Engineer: The target is a DUF6538 domain-containing protein from Pseudomonadota, possibly just one domain of it: MPKYLCREGSRFLFRRRVPDLLQDRLGCREIYRSLKTTVPKVARQRAAALFLASERVFAMAEVTELTDDDIRAAARHWLAQERWQET

The starting binder is a 124-residue nanobody: DVQLVESGGGLVQPGGSLRLSCAYSGSTSGLEEVDWYRQAPGKERELVAGIKIGKGGAADSTNYADSVKGRFTISRDSAKNTVYLQMNSLKPEDTAVYYCNADILRGLIERGYWGQGTQVTVSS

A model of the two together, with the target as the first chain:
């Protein structure tokens, strides 16, 4: 399992530490989100998508011209996903 | 801290109906979604239905597992801080302990809170 994919009881979770230098800008030490599935294949797919989104968030947070509010709003947008797509 | 209390479980015959309630209280700012899970004996807990809280006046959105779609309906009464699961056309395979789970998002950290569960038994 990828390091960012965790299981707690019946739930799969995405967990990734925020790099130390970005924690003040993002206002948190980690990203921690439920993947809203009990199916391992779906969990791996959603976790990989969130990993890529978190890479974009970290790259954006390194730009000094953006405000913390803009960075945090963009982070919420890029990490938002419809997680309830099991049919 | 968020507290969740499920109620409305019981014994019902196949084809019957029950309505479960999940009352949530405490620090509920940032509430994103309330879900119903169920766990039958010897099985893993499975996601049954969820209601995502609408933001900025948007309507709530709902999702269902295929096994319950068309039979179960999730709804929310925001004035009562309660989410309901209306279960119709119940089958023996719906027998389980039903749990509600609330997701609170603060910053980039989502915390999940569980109730203690309510038993539903569908049997002749």

How does it sit?

Analyst: The structures and binding outcomes here are a model's predictions, not measurements. Numbering is sequential along each chain, with no antibody scheme.

CDR3 lies along a target strand, where binder Leu108 and Glu110 make backbone hydrogen bonds with target Tyr32. Binder Asp35, Asp103 and Glu110 form salt bridges among the target's Arg11, Arg33, Lys36 and Arg83. The framework's Leu47 and Asn63 rest on target Trp84.

Engineer: What does Glu33→Arg do in CDR1?

Analyst: Binder Glu33 hydrogen-bonds to target Trp84. The mutant scores below the starting design, which remains the template. The model cannot place it reliably, perhaps because a long, positive side chain is unwelcome near target Lys36 and Arg83.

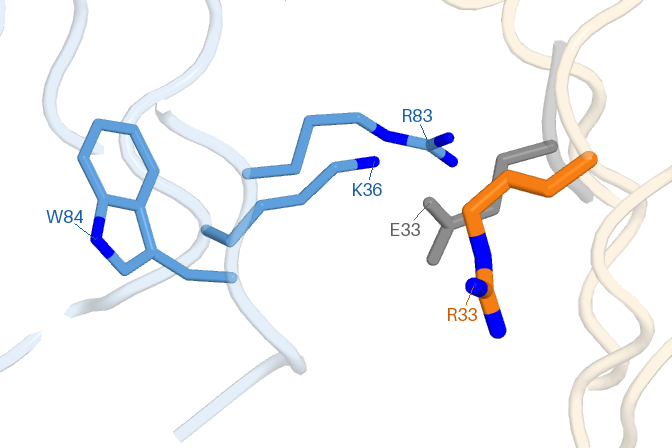
Glu33→Arg near target Lys36, Arg83 and Trp84, with the old side chain gray, the new one orange and target residues blue. Only one of the repeated predictions is pictured each time, with dashes for its possible hydrogen bonds; the discussion ignores those that don't recur across predictions.

Engineer: And Ala58→Tyr, in CDR2?

Analyst: Ala58 has no consistent contact with the target. The mutant is more likely to bind, by the model, and becomes the template. The tyrosine has no consistent partner here either, so contacts don't explain the gain.

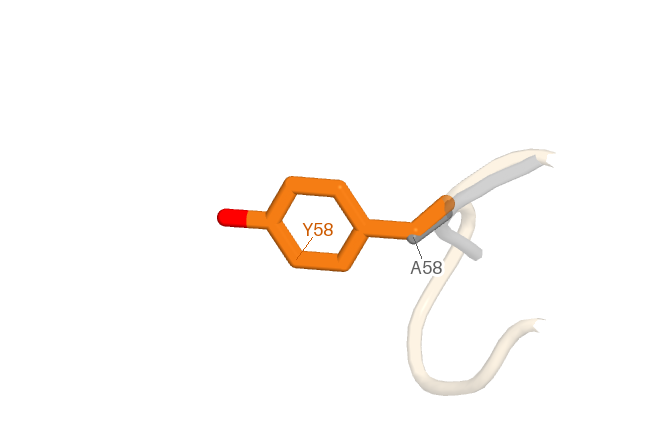
Ala58→Tyr, with the old binder laid onto the new pose and no target residue close enough to draw.

Engineer: What about Glu33→Gln?

Analyst: In this template, Glu33 forms salt bridges with target Lys36 and Arg83. Glutamine scores far below it, with no dependable pose. It keeps glutamate's length without the charge, which may leave a sizeable side chain in a positive patch with too little attraction to pay for it.

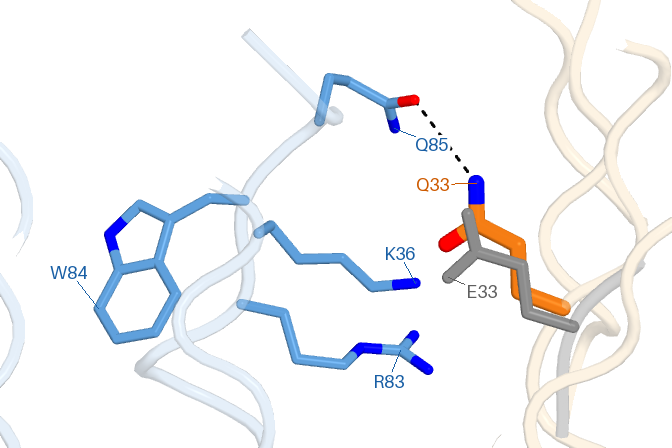
Glu33→Gln beside target Lys36, Arg83, Trp84 and Gln85.

Engineer: How does Gly107→His + Glu110→Leu fare in CDR3?

Analyst: Gly107 grazes target Arg76. Glu110 pairs backbones with target Tyr32, lies against Arg33 and Ser34, and hydrogen-bonds to the Ser34 backbone. Predicted binding becomes far less likely, and the pose is uncertain. Histidine may crowd the loop, or leucine may be too nonpolar for its surroundings. The two effects can't be separated.

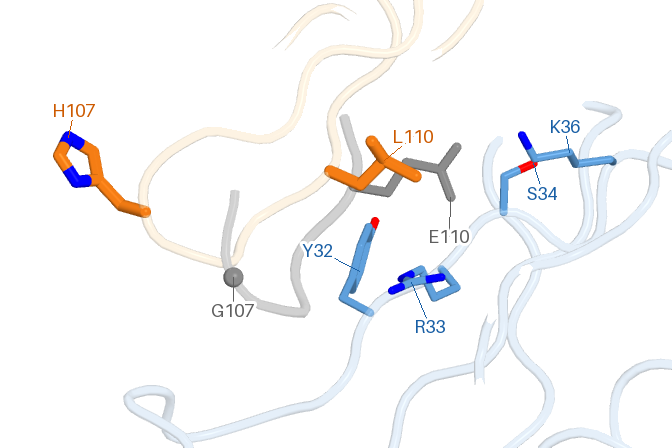
Gly107→His + Glu110→Leu laid onto the earlier pose, with target Tyr32, Arg33, Ser34 and Lys36.

Engineer: And Asn101→Trp + Ile109→Trp?

Analyst: In CDR3, Asn101 just brushes target Arg11, while Ile109 rests on target Glu30 and Tyr32. This pair scores far below the template and has no trustworthy placement. Two large rings may be more than the interface can hold, though either could be responsible.

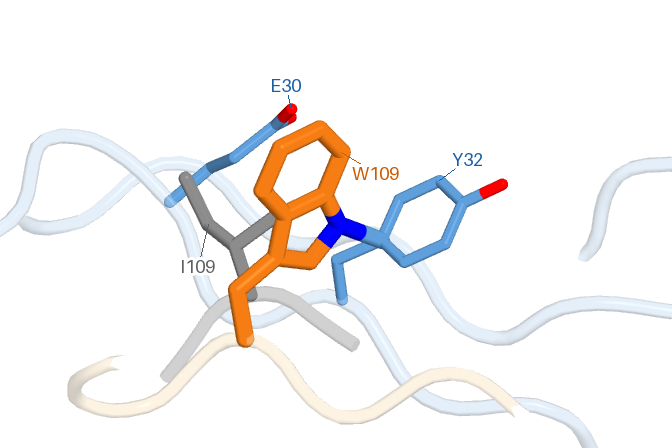
Ile109→Trp beside target Glu30 and Tyr32.

Engineer: What happens with Asp103→Lys?

Analyst: This CDR3 aspartate forms a salt bridge with target Lys36. By the model, the mutant is much less likely to bind. No clear pose emerges, probably because reversing the charge turns attraction into repulsion.

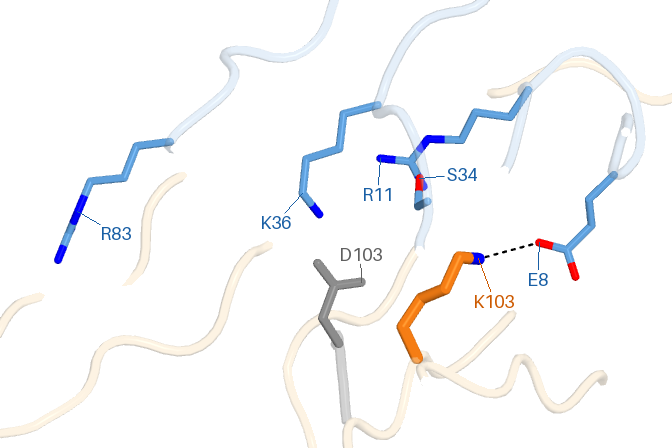
Asp103→Lys among target Glu8, Arg11, Ser34, Lys36 and Arg83.

Engineer: How about Ile109→Val?

Analyst: Ile109 lies against the target strand at Glu30 and Tyr32. The mutant scores level with the template, which stays unchanged. Valine keeps both contacts. Both residues are β-branched and suit an extended backbone, so the extra carbon seems dispensable.

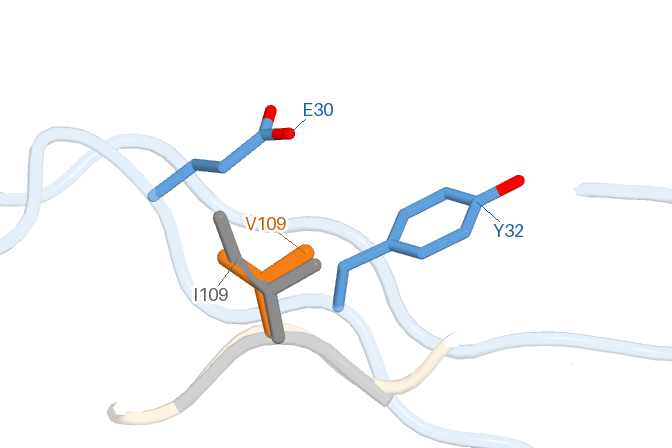
Ile109→Val against target Glu30 and Tyr32.

Engineer: And Glu33→Ser?

Analyst: That removes the glutamate bridging target Lys36 and Arg83. The mutant scores about the same, so the template stands. Serine hydrogen-bonds to Lys36 and touches Trp84. Binder Lys52 replaces Leu47 against Trp84, and Asn101 gains a hydrogen bond to target Arg11. Charge is evidently optional here: a short hydroxyl side chain may fit where neutral glutamine does not.

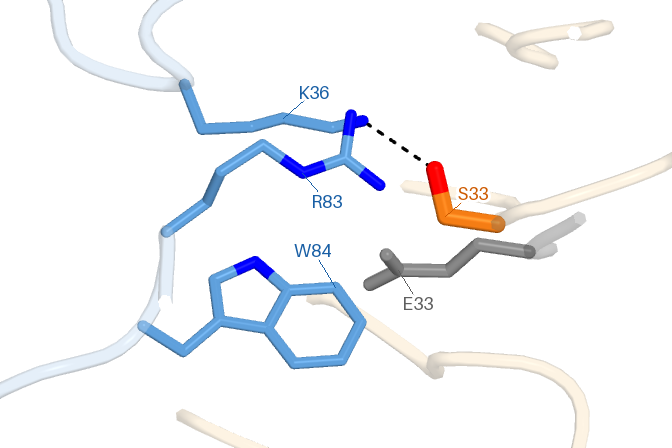
Glu33→Ser near target Lys36, Arg83 and Trp84.

Engineer: What about the two together, Glu33→Ser + Ile109→Val?

Analyst: Glu33 again starts with its two salt bridges, and Ile109 with its contacts on target Glu30 and Tyr32. The combination scores above the template, and both substitutions are carried forward. Ser33 bonds to target Lys36, and Val109 keeps isoleucine's partners. Binder Tyr37 now meets target Arg11, while Lys52 again takes over from Leu47 at Trp84. Neither substitution helps alone, so the gain may come from a small joint adjustment in fit.

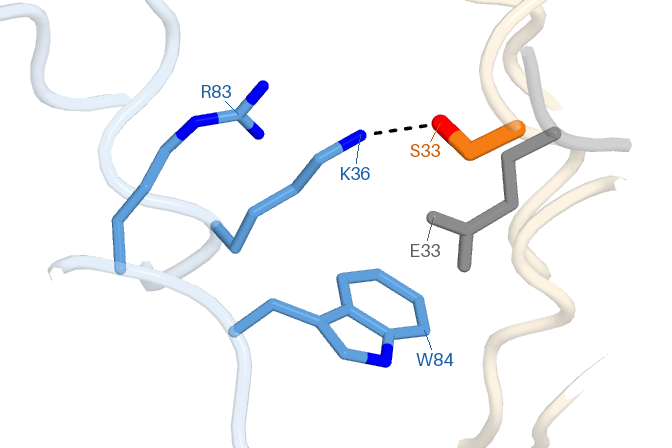
The Glu33→Ser substitution of the double mutant, with target Lys36, Arg83 and Trp84.

Engineer: What does Leu105→Phe do?

Analyst: Leu105, in CDR3, packs against target Arg33 and Arg76. Phenylalanine makes predicted binding far less likely and leaves the pose unresolved. Aromatic rings can stack on arginine, but this spot may need leucine's particular shape.

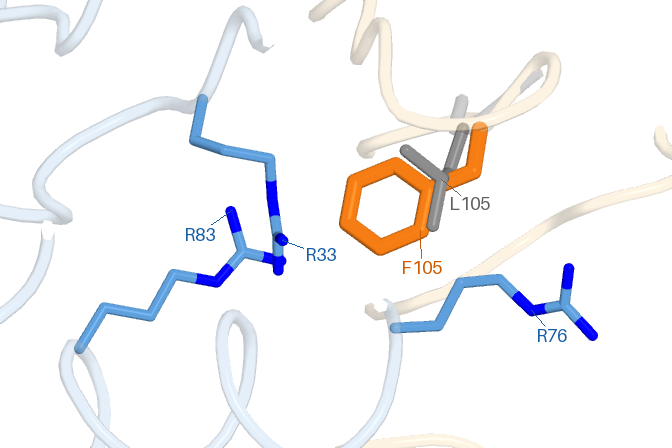
Leu105→Phe near target Arg33, Arg76 and Arg83.

Engineer: And Leu105→Pro + Leu108→Val?

Analyst: Leu105 touches those two arginines. Leu108 nestles among target Cys28, Ile31, Ala75, Arg76 and Leu79, with its backbone bonded to Tyr32. The mutant lands far below the template, without a reliable pose. Proline could distort the loop and valine could underfill the pocket, but their shares are unknown.

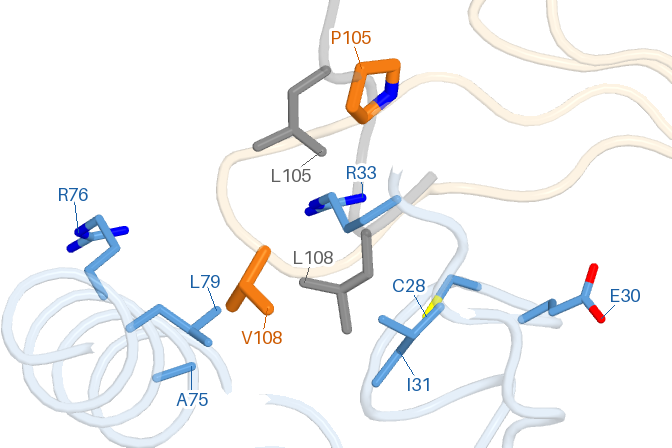
Leu105→Pro + Leu108→Val with target Cys28, Glu30, Ile31, Arg33, Ala75, Arg76 and Leu79.

Engineer: How does Ser33→Gly compare?

Analyst: Ser33 hydrogen-bonds to target Lys36. The model finds the mutant less likely to bind. Glycine makes no lasting contact, and the salt bridge from binder Asp35 to Lys36 disappears too. Binder Tyr37 leaves target Thr38, Lys52 shifts from Trp84 to Arg83, and Leu47 picks up Thr37 and Trp84. The hydroxyl may help hold Lys36 in position.

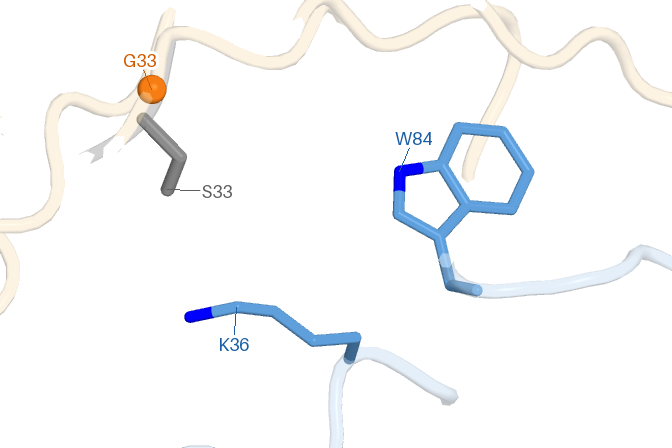
Ser33→Gly near target Lys36 and Trp84.

Engineer: What about Gly50→Ala?

Analyst: Gly50, in CDR2, only skims target Trp84. This mutant scores far above the template and replaces it. Alanine packs against the tryptophan, and binder Thr62 gains contact with target Thr87. The added methyl probably fills a gap beside the ring, and may also steady the backbone.

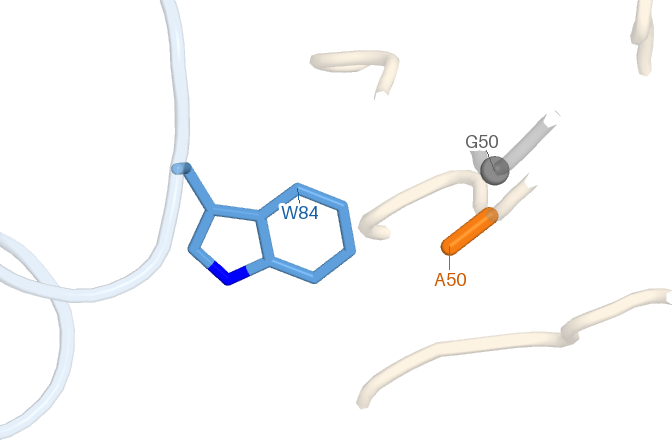
Gly50→Ala beside target Trp84.

Engineer: And Lys52→Gly, in the same loop?

Analyst: Lys52 leans on target Trp84. The mutant is more likely to bind, by the model, and is the new template. Glycine hardly reaches the ring. Binder Asn63 gains a hydrogen bond to the backbone of target Gln85, while Thr62 loses Thr87. Removing a long, positive side chain may let this basic part of the target settle more comfortably.

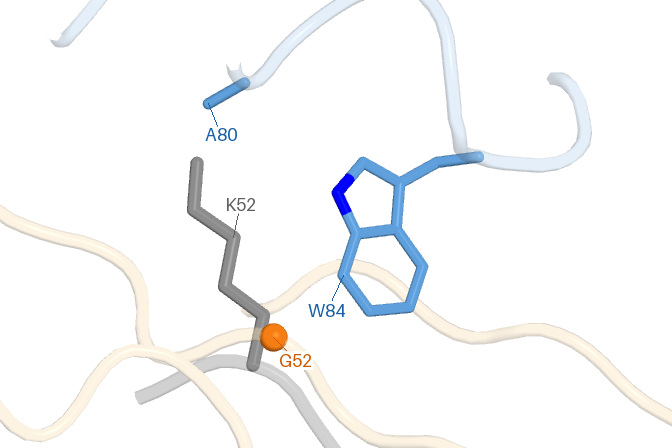
Lys52→Gly near target Ala80 and Trp84.

Engineer: What happens with Ser33→Val?

Analyst: Ser33 now bonds to target Lys36 and touches Trp84. Valine scores far below it. It touches both residues but cannot make the side-chain hydrogen bond. Binder Tyr37 and Leu47 lose contacts with target Thr38, and Asn63 loses its bond to the Arg83 backbone. A branched, nonpolar group here seems to disturb the wider fit.

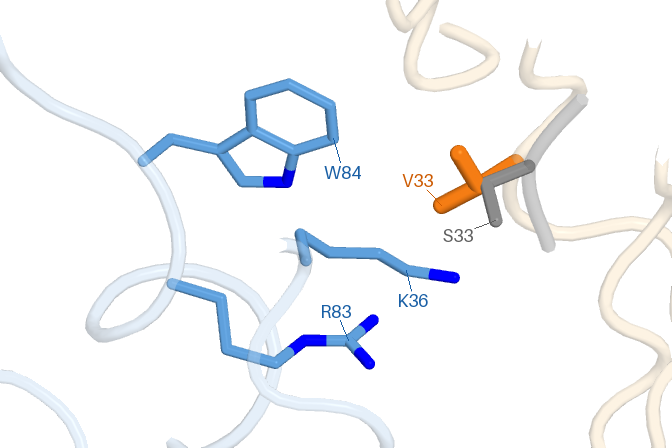
Ser33→Val with target Lys36, Arg83 and Trp84.

Engineer: And Asp35→Arg?

Analyst: Asp35, in CDR1, forms a salt bridge with target Lys36. The mutant is far less likely to bind in the model, which finds no convincing pose. As at position 103, a positive side chain probably repels the lysine that aspartate attracts.

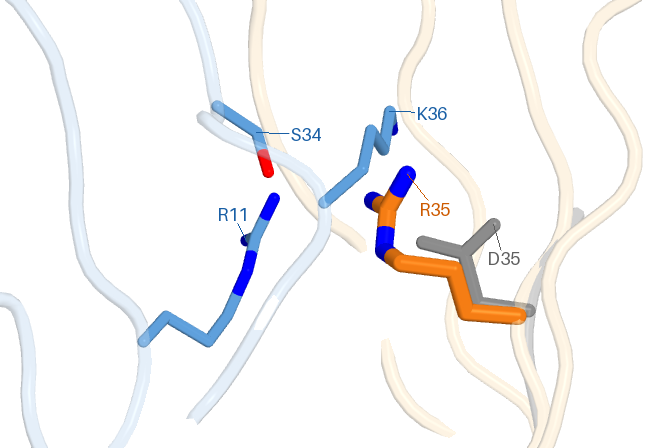
Asp35→Arg laid onto the earlier pose, with target Arg11, Ser34 and Lys36.

Engineer: Which design comes out best overall?

Analyst: The one carrying Glu33→Ser + Gly50→Ala + Lys52→Gly + Ala58→Tyr + Ile109→Val. It scores far above the start, with a confidently predicted interface in which Tyr58 now rests on target His77. Its sequence is: DVQLVESGGGLVQPGGSLRLSCAYSGSTSGLESVDWYRQAPGKERELVAAIGIGKGGYADSTNYADSVKGRFTISRDSAKNTVYLQMNSLKPEDTAVYYCNADILRGLVERGYWGQGTQVTVSS

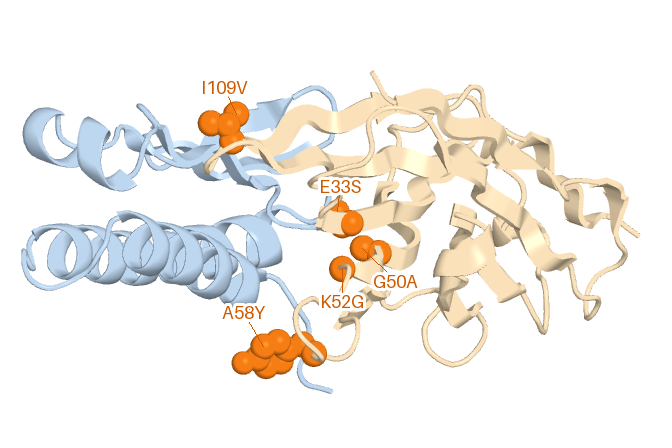
The final complex, with the target pale blue, the binder pale orange and side chains that differ from the start as orange spheres.

Engineer: So what does this target want from a binder?

Analyst: The predictions favor acidic side chains facing its basic patch: binder Asp35 and Asp103 at target Lys36, with Asp103 also reaching Arg11, and Glu32 and Glu110 at Arg33 and Arg83. They favor CDR3 pairing its backbone with target Tyr32, with leucine at 105, leucine in the pocket at 108, and valine or isoleucine at 109. The evidence at 108 and 110 rests on contacts and paired substitutions.

Around target Trp84, they favor small binder residues: alanine at 50, glycine at 52, and serine at 33, whose hydroxyl reaches Lys36. Tyrosine is preferred to alanine at 58. They disfavor positive charge at 33, 35 and 103, glutamine, glycine or valine at 33, and added aromatic bulk at the CDR3 positions tried.